# An antibody Fv against a helical surface of streptomycin 3''-adenylyltransferase

The binder covered a largely helical surface of streptomycin 3''-adenylyltransferase, where hydrophobic side chains lay among polar and charged ones. All binding outcomes and structures described here came from computation, not from experiment.

Target sequence, possibly one domain of the enzyme: MGDERNVLLTLARMWRTLVTGEFVSKDVAADWAAARLPAIQAAVLADARETYLRGGEEDWRNRQQELQLTVSSLHDCVLMNL

Starting Fv: VH: EVQLVESGGGLVQPGGSLRLSCAASGFTLGDSAMSWVRQAPGKGLEWVSLIIDDSDRTYYADSVKGRFTISRDNSKNTLYLQMNSLRAEDTAVYYCARRKGRKRPGIEGVWGQGTLVTVSS VL: DIQMTQSPSSLSASVGDRVTITCQASQDIGKNLNWYQQKPGKAPKLLIYDATKLQTGVPSRFSGSGSGTDFTFTISSLQPEDIATYYCQQNVILHVTFGQGTKVEIK

Folding the sequences together gives this model.
């Protein structure tokens, strides 16, 4: 998946929009979603938010399992709120 | 008519195992996200587990993670809960329920009648 | 986790009385709140979804209001068949949580 940050943040924004009806920036949605996820997944999303804000690079090399779990959880949160 | 019927409850000693079944009729079980919810005697409702309809991904309450396994057999239209390493605090009526998003009324709120699990020496 | 704090834990009212139950979520859940009725020995029955919408076949004396973190469930005129325990439930996150329940009895 070559753009993991964008996937995470887009799913978080979709989830927030489905729940609240309000369209917000990706960093606001990431904060909102991180507060509603288990700790490991919240940390993954928080790191994606941080690099989004500063424009840096993510290092997912040693965190592929955590990343996949977080993407799957966000996807399922979106699905269950459709 | 949509119906869910749980079975497999009973008396078991601590450390033992049970498998609960939930037979669905009136809908295709594999097309729905399904949950187990339990209620200890005289207590409130506690979510136990979820299985997602499009991927079969599973989720568990922390209190049961590593001990319980939700699964389904679509050929039998049946949901299962394998419960291992049972503890006294697992004593409850166990309900299966069809779970839908909040925007699809009329399908939400379908619960079985429950099956009692008693974990006691 | 999203904690659901329900109050009161029990109440006793006369037939015809207005009954009000409150539910507070520990985080903003929008309108993703359900209200269930459970009679002794029976499975819970959904009454209200999306905080305010009546499920099909539910009498209009039942209503819900609120959004965000503070929610109210109302029985406008209590009937004898309304003796039950009532639960609020959020469905924003995958692991849904319920309030502790409110037992409603007739005086």
């Amino acid at each position: 998946m070559g753009d993991e940050r964008n996937v995470l943040l887009t799913l978080a924004r979709m989830w927030r929009t489905l729940v609240t009806g309000e369209f917000v920036s990706k960093d606001v949605a990431a904060d909102w979603a991180a507060a509603r996820l288990p700790a490991i997944q919240a940390a993954v999303l928080a790191d994606a938010r941080e690099t989004y804000l500063r424009g840096g690079e993510e290092d997912w090399r040693n965190r592929q399992q955590e990343l996949q779990l977080t993407v799957s959880s966000l996807h399922d949160c979106v699905l269950m709120n459709l | 008519e949509v119906q869910l019927v749980e079975s497999g409850g009973g008396l078991v000693q601590p450390g033992g195992s049970l498998r609960l079944s939930c037979a669905a009729s009136g809908f295709t079980l594999g097309d729905s996200a399904m949950s187990w919810v339990r209620q200890a005697p005289g207590k409130g409702l506690e979510w136990v587990s979820l299985i997602i309809d499009d991927s079969d991904r599973t989720y568990y309450a922390d209190s049961v993670k590593g001990r319980f396994t939700i699964s389904r057999d679509n050929s039998k239209n049946t949901l299962y809960l394998q419960m291992n390493s049972l503890r006294a605090e697992d004593t409850a009526v166990y309900y299966c329920a069809r779970r839908k998003g909040r925007k699809r009324p009329g399908i939400e709120g379908v619960w079985g009648q429950g099956t009692l699990v008693t974990v006691s020496s | 986790d999203i904690q659901m704090t329900q109050s009161p834990s029990s109440l006793s009212a006369s037939v015809g009385d207005r009954v009000t139950i409150t539910c507070q979520a520990s985080q903003d859940i929008g309108k993703n709140l359900n209200w269930y009725q459970q009679k002794p020995g029976k499975a819970p029955k959904l009454l209200i979804y999306d905080a305010t919408k009546l499920q099909t076949g539910v009498p209009s004396r039942f209503s819900g209001s609120g959004s965000g973190t503070d929610f109210t469930f109302t029985i406008s005129s209590l009937q004898p068949e309304d003796i039950a325990t009532y639960y609020c439930q959020q469905n924003v996150i995958l692991h849904v949580t319920f309030g502790q329940g409110t037992k409603v009895e007739i005086k």

Numbering runs sequentially along each chain. Binder residues are marked VH or VL, and unmarked residues belong to the target.

At the start, VH covered the stretch from S72 to L82, with VH R57 and VH Y59 converging on D76. VL lay against W15, V19, A35 and R36, and also reached D76, C77, M80 and N81. Each mutant was built from and compared with the reference, the best design up to that point, initially the starting Fv.

## 1. VH D54E + VL G30E

VH D54, in CDR-H2, rested against L79, while VL G30, in CDR-L1, only grazed V19. With glutamate at both positions, the mutant was predicted to bind more weakly.

VL E30 lay against V19 and T20, VH E54 drew back from L79, and VH S55 gained a hydrogen bond to D76. However, VL Q27 lost R36, and the VL V92 backbone lost its hydrogen bond to W15. These losses may have outweighed the gains.

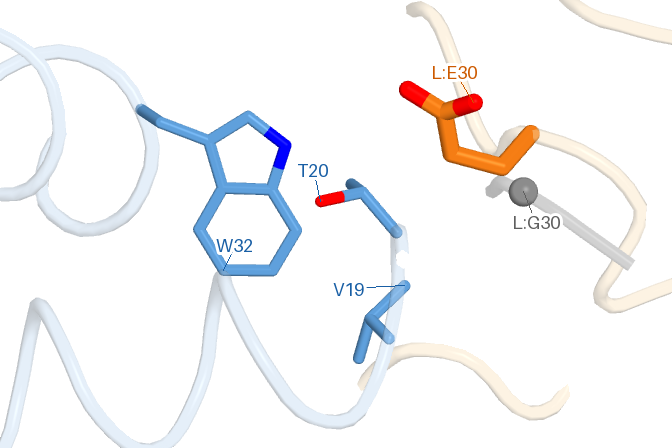
VL G30E near V19, T20 and W32, with the old side chain gray, the new one orange and target residues blue. Here and below, any dashes link polar atoms that lie close in one sampled model; only those that persist from model to model count as bonds in the text.

## 2. VL G30E

The same change was made alone at the glycine that skimmed V19. It was predicted to be deleterious.

The glutamate again met V19 and T20, while VL Q27 lost both R36 and its hydrogen bond to the A35 backbone. In this setting, adding a side chain probably disturbed the fit of CDR-L1.

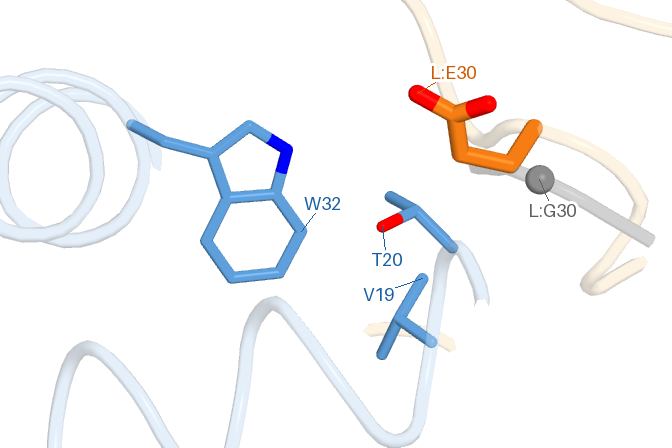
VL G30E with V19, T20 and W32.

## 3. VH S32N + VH A33H + VH D54E

In CDR-H1, VH S32 had no lasting contact and VH A33 sat against M80; VH D54 touched L79. Together, the changes were predicted to be neutral.

VH H33 reached both L79 and M80, and the VH R102 backbone hydrogen-bonded to that of M80. VH N32 and VH E54 held no stable contact, and VH I52 left M80. Gains and losses plausibly cancelled.

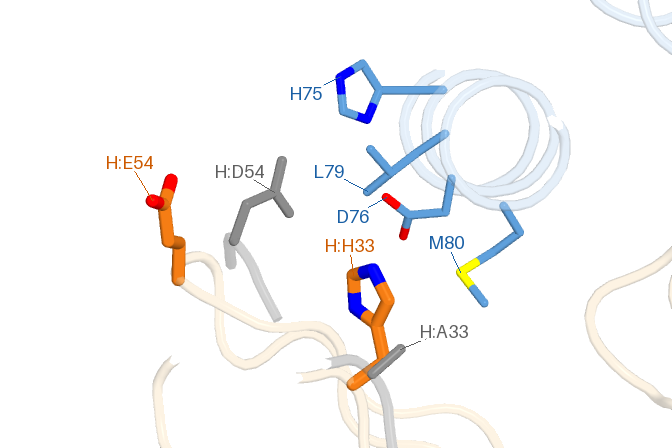
VH A33H + VH D54E with H75, D76, L79 and M80.

## 4. VH A33I

Isoleucine replaced the small alanine lying against M80. This mutant was expected to be a much weaker binder.

Although larger, VH I33 hardly reached M80. VH I52 also lost M80 and VL Q27 lost its bond to A35, while VL L94 picked up S73. Since histidine had been accommodated, shape was a likelier problem than size: isoleucine branches close to the backbone and may have wedged the surfaces apart.

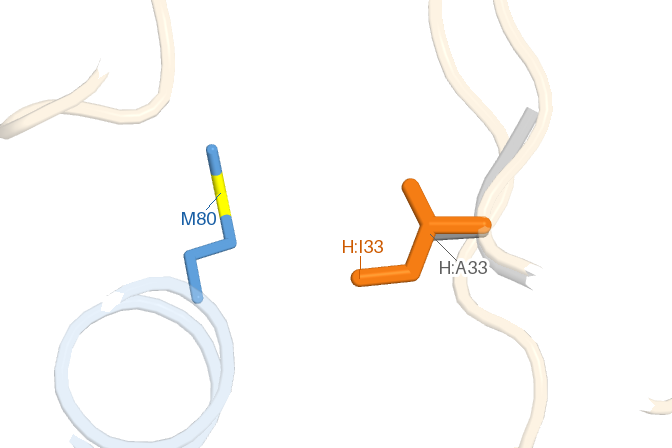
VH A33I beside M80.

## 5. VH R57F + VH Y59N + VH K103Q

VH R57 formed a salt bridge with D76, hydrogen-bonded to H75 and touched S72. VH Y59 lay against D76 and hydrogen-bonded to it, and VH K103 contacted L82. The triple mutant was predicted to bind far more weakly.

Its placement on the target was too uncertain for new contacts to be assigned. Phenylalanine cannot pair with a carboxylate, and asparagine lacks tyrosine's reach, so disruption around D76 was a likely cause, although no change was tested separately.

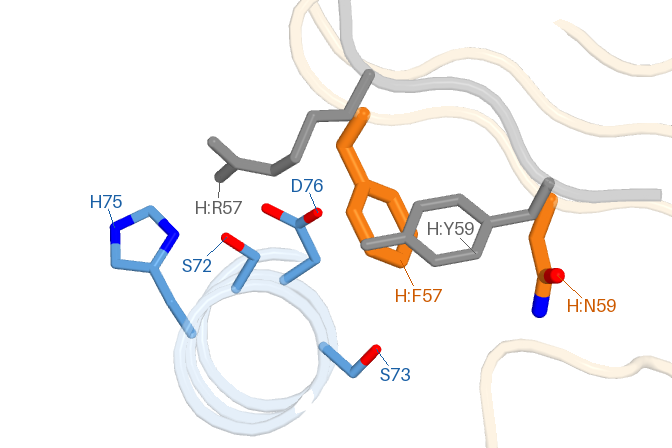
VH R57F + VH Y59N, laid onto the reference pose, with S72, S73, H75 and D76.

## 6. VH R99L

VH R99, in CDR-H3, lay against M80. Leucine in its place was predicted to weaken binding.

VH L99 kept no consistent contact with the target, although VH K100 gained a hydrogen bond to the M80 backbone. Leucine usually pairs well with methionine, but here it apparently could not adopt a position that reached it.

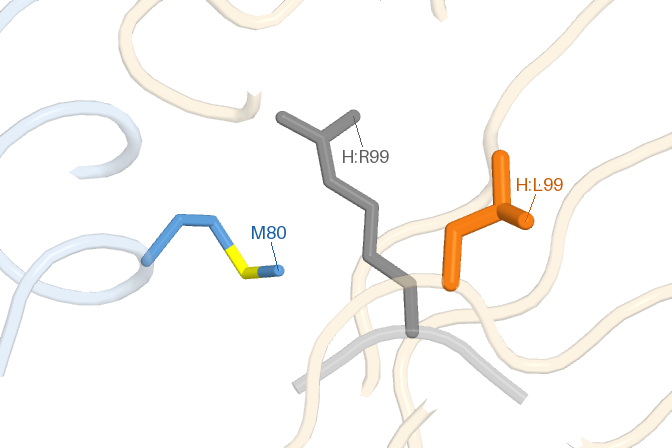
VH R99L beside M80.

## 7. VH A33H + VH D54E

These changes replaced the alanine on M80 and the aspartate on L79, this time leaving VH S32 in place. Predicted binding stayed about the same.

VH H33 spanned L79 and M80, whereas VH E54 only brushed H75 and L79. The histidine may simply have taken over the contact that the acidic residue gave up. The resemblance to mutant 3 suggested that VH S32N had mattered little.

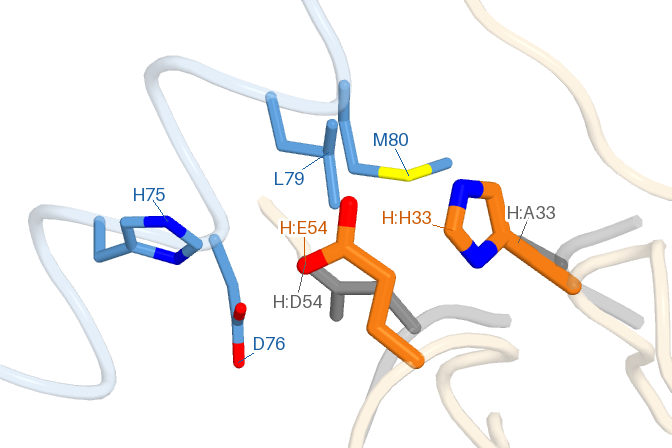
VH A33H + VH D54E with H75, D76, L79 and M80.

## 8. VL G30L

Leucine was substituted for the glycine at the edge of V19. A far weaker binder was expected to result.

VL L30 met T20, but the VL V92 backbone lost its hydrogen bonds to W15 and N81. Both leucine and glutamate had now cost contacts elsewhere in VL, suggesting that this reference could not easily make room for a side chain here, charged or not.

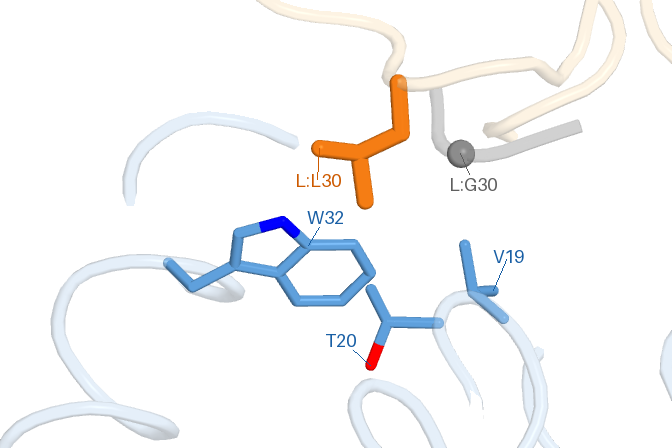
VL G30L with V19, T20 and W32.

## 9. VH D54M

The aspartate against L79 became methionine. The change was predicted to be neutral.

VH M54 formed no persistent contact, despite offering the leucine a hydrophobic partner. The original aspartate contact had therefore probably contributed little.

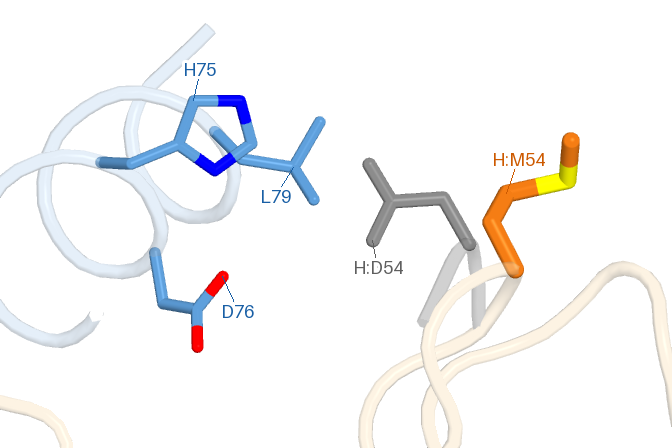
VH D54M with H75, D76 and L79.

## 10. VH A33H + VL G30E + VL V92I

VH A33 touched M80 and VL G30 grazed V19. VL V92, in CDR-L3, lay against W15 and V19, with backbone hydrogen bonds to W15 and N81. The mutant was predicted to bind more tightly and became the reference.

VH H33 stayed on M80, VL E30 covered V19 and T20, and VL I92 contacted V19, W32 and R36 without the earlier backbone bonds. VH R102 gained N81, while VH I52 lost M80 and VL Q27 lost R36. A change that was deleterious alone thus appeared in a favorable combination. Repacking around VL I92 may have accommodated the glutamate, but no single change could be credited.

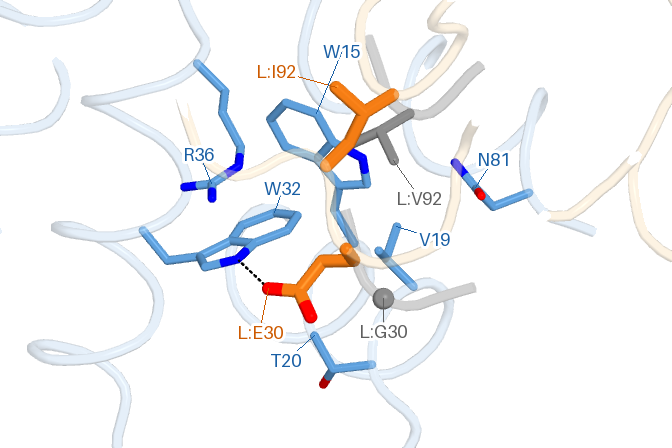
VL V92I + VL G30E with W15, V19, T20, W32, R36 and N81.

## 11. VH D54E

In the new reference, VH D54 made only glancing contact with H75 and L79. Lengthening it to glutamate was predicted to be beneficial, and the change was carried forward.

VH E54 settled against L79 and VH S55 hydrogen-bonded to D76, although VH R102 lost N81 and VL I92 lost W32. The extra methylene probably improved reach in this arrangement. Glutamate had not done so in mutants 1, 3 or 7, so the benefit seemed to depend on the surrounding residues.

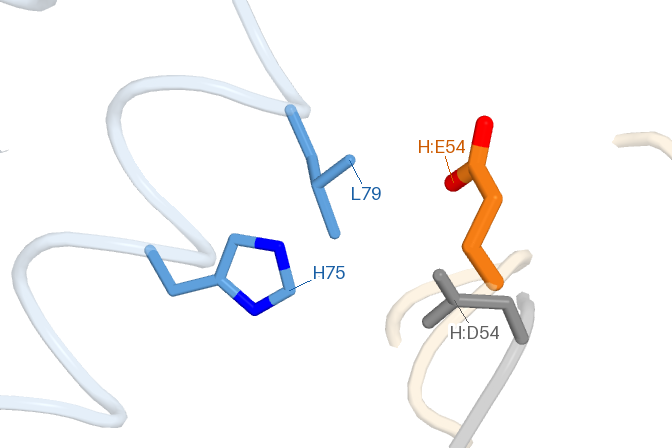
VH D54E with H75 and L79.

## 12. VH R102K + VL N32D + VL I93R

VH R102 skimmed M80, VL N32 lightly touched V19 and N81, and VL I93 lay against W15 and R36. The mutant was expected to bind about as well as the reference and was not kept.

VH K102 met N81, VL D32 only grazed it, and VL R93 hydrogen-bonded to the A35 backbone, keeping R36 but leaving W15. VL D28 gained a salt bridge to R36, VH K103 closed on L82, and VL I92 regained W32. These additions did not explain the unchanged prediction, though placing an arginine beside R36 may have carried a cost.

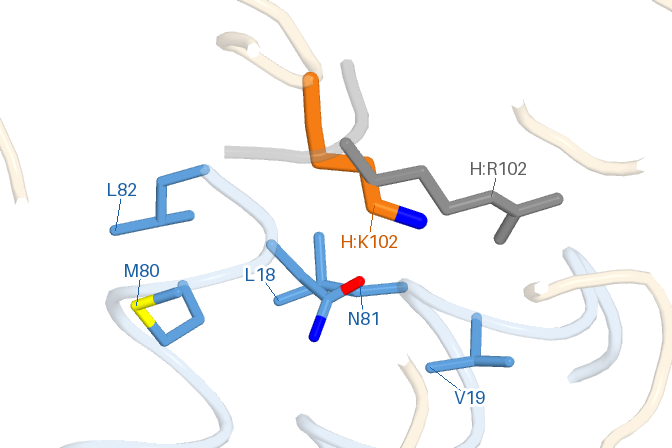
VH R102K with L18, V19, M80, N81 and L82.

## 13. VH R99N

The arginine against M80 was shortened to asparagine. The predicted effect was neutral.

VH N99 kept only a faint contact with M80. In this reference, with VH H33 also beside the methionine, the long side chain appeared dispensable.

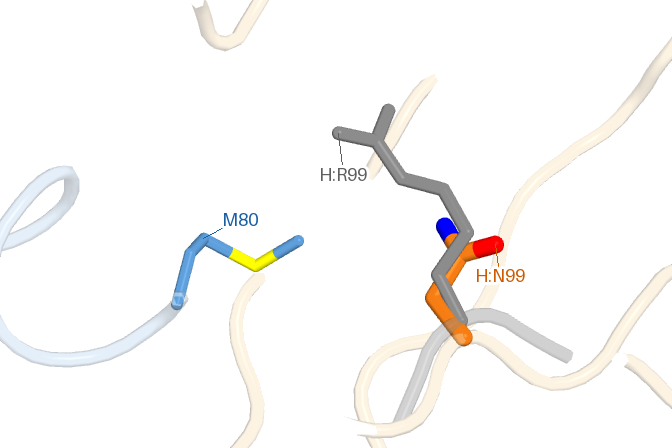
VH R99N beside M80.

## 14. VH R99E

Glutamate reversed the charge of the same M80 contact. This mutant was predicted to bind neither more tightly nor more weakly.

VH E99 just brushed M80, and the indifference to charge suited an uncharged partner. The earlier leucine had lost contact altogether, but it was tested in a different reference, so side chain and context could not be separated.

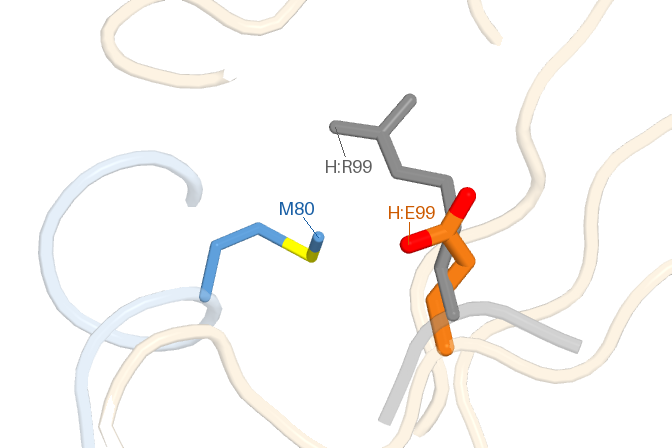
VH R99E beside M80.

## 15. VL I92S

VL I92, lying against V19 and R36, was replaced by a small polar serine. Little difference in binding was predicted.

VL S92 only skimmed W15 and R36, while VL E30 gained contact with W32. The glutamate may have compensated, and the result argued against isoleucine's bulk being essential to the gain in mutant 10.

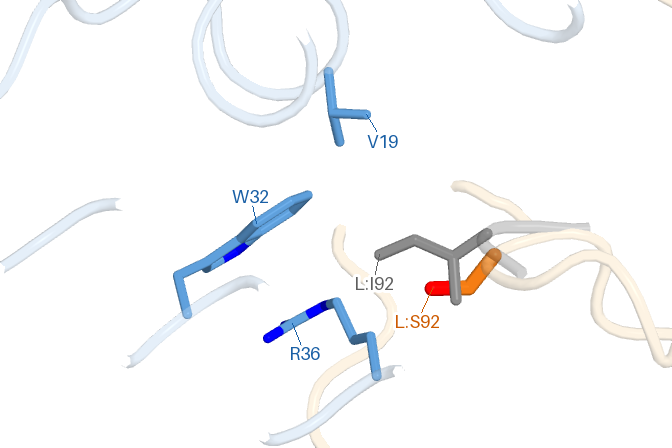
VL I92S with V19, W32 and R36.

## 16. VH K103R + VL N32L

VH K103 had only a slight contact with L82, as did VL N32 with V19 and N81. The double mutant was expected to be a stronger binder, and both changes were kept.

VH R103 lay across L18 and L82, and VL L32 rested against V19. VH R102 gained hydrogen bonds to N81 and the L18 backbone. Arginine's long, flat-ended side chain can cover leucines, and leucine suits valine better than an amide does. Either change, or both, may have produced the gain.

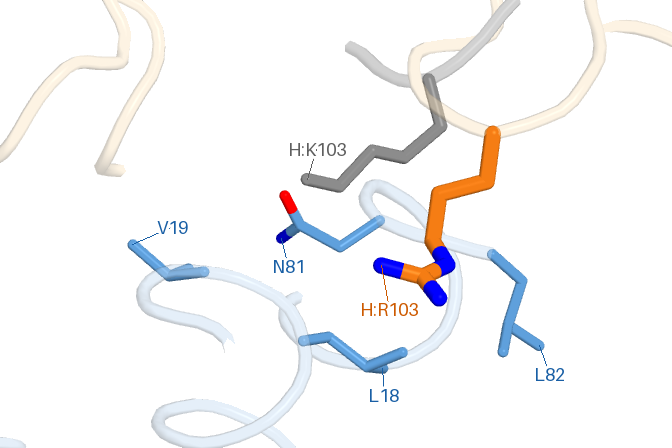
VH K103R with L18, V19, N81 and L82.

## The resulting design

Mutant 16 was the best design overall. It carried VH A33H + VH D54E + VH K103R + VL G30E + VL N32L + VL V92I and was predicted to bind far more tightly than the starting Fv, with a confidently modelled interface.

Final Fv: VH: EVQLVESGGGLVQPGGSLRLSCAASGFTLGDSHMSWVRQAPGKGLEWVSLIIDESDRTYYADSVKGRFTISRDNSKNTLYLQMNSLRAEDTAVYYCARRKGRRRPGIEGVWGQGTLVTVSS VL: DIQMTQSPSSLSASVGDRVTITCQASQDIEKLLNWYQQKPGKAPKLLIYDATKLQTGVPSRFSGSGSGTDFTFTISSLQPEDIATYYCQQNIILHVTFGQGTKVEIK

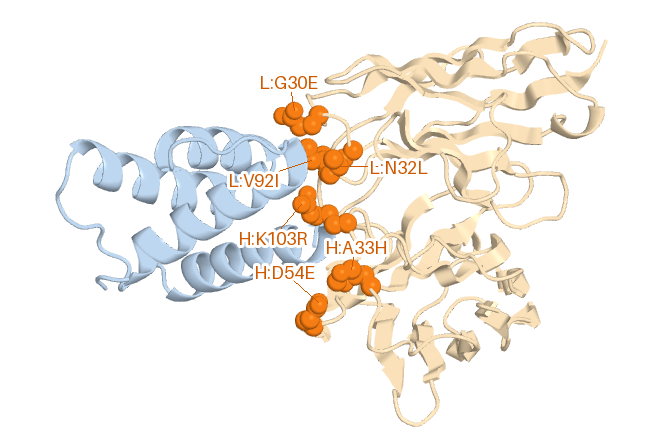
The whole final complex, with the target pale blue, the binder pale orange and side chains that differ from the start as orange spheres.

## What this target wants from a binder

The predictions favored surrounding D76 with hydrogen-bond donors and a positive charge, supplied by VH S55, VH Y59 and VH R57. Beside it, L79 and M80 were covered by VH H33 and VH I52, with VH E54 on L79 and VH L50 on M80. Histidine at VH 33 also hydrogen-bonded to the L79 backbone.

In the best model, long arginines at VH 102 and VH 103 reached N81, L18 and L82, and a nonpolar residue at VL 32 covered V19. R36 was met by the acidic VL D28 and VL E30, the latter also hydrogen-bonding to W32. Late in the series, VL 92 tolerated serine and VH 99 tolerated asparagine or glutamate.

The predictions disfavored replacing VH R57, VH Y59 and VH K103 together, and adding hydrophobic residues merely because a hydrophobic partner lay nearby, as with VH A33I, VH R99L and VL G30L. Glutamates at VL 30 and VH 54 were favored only in the right company, so each change needed judging in the design that would carry it.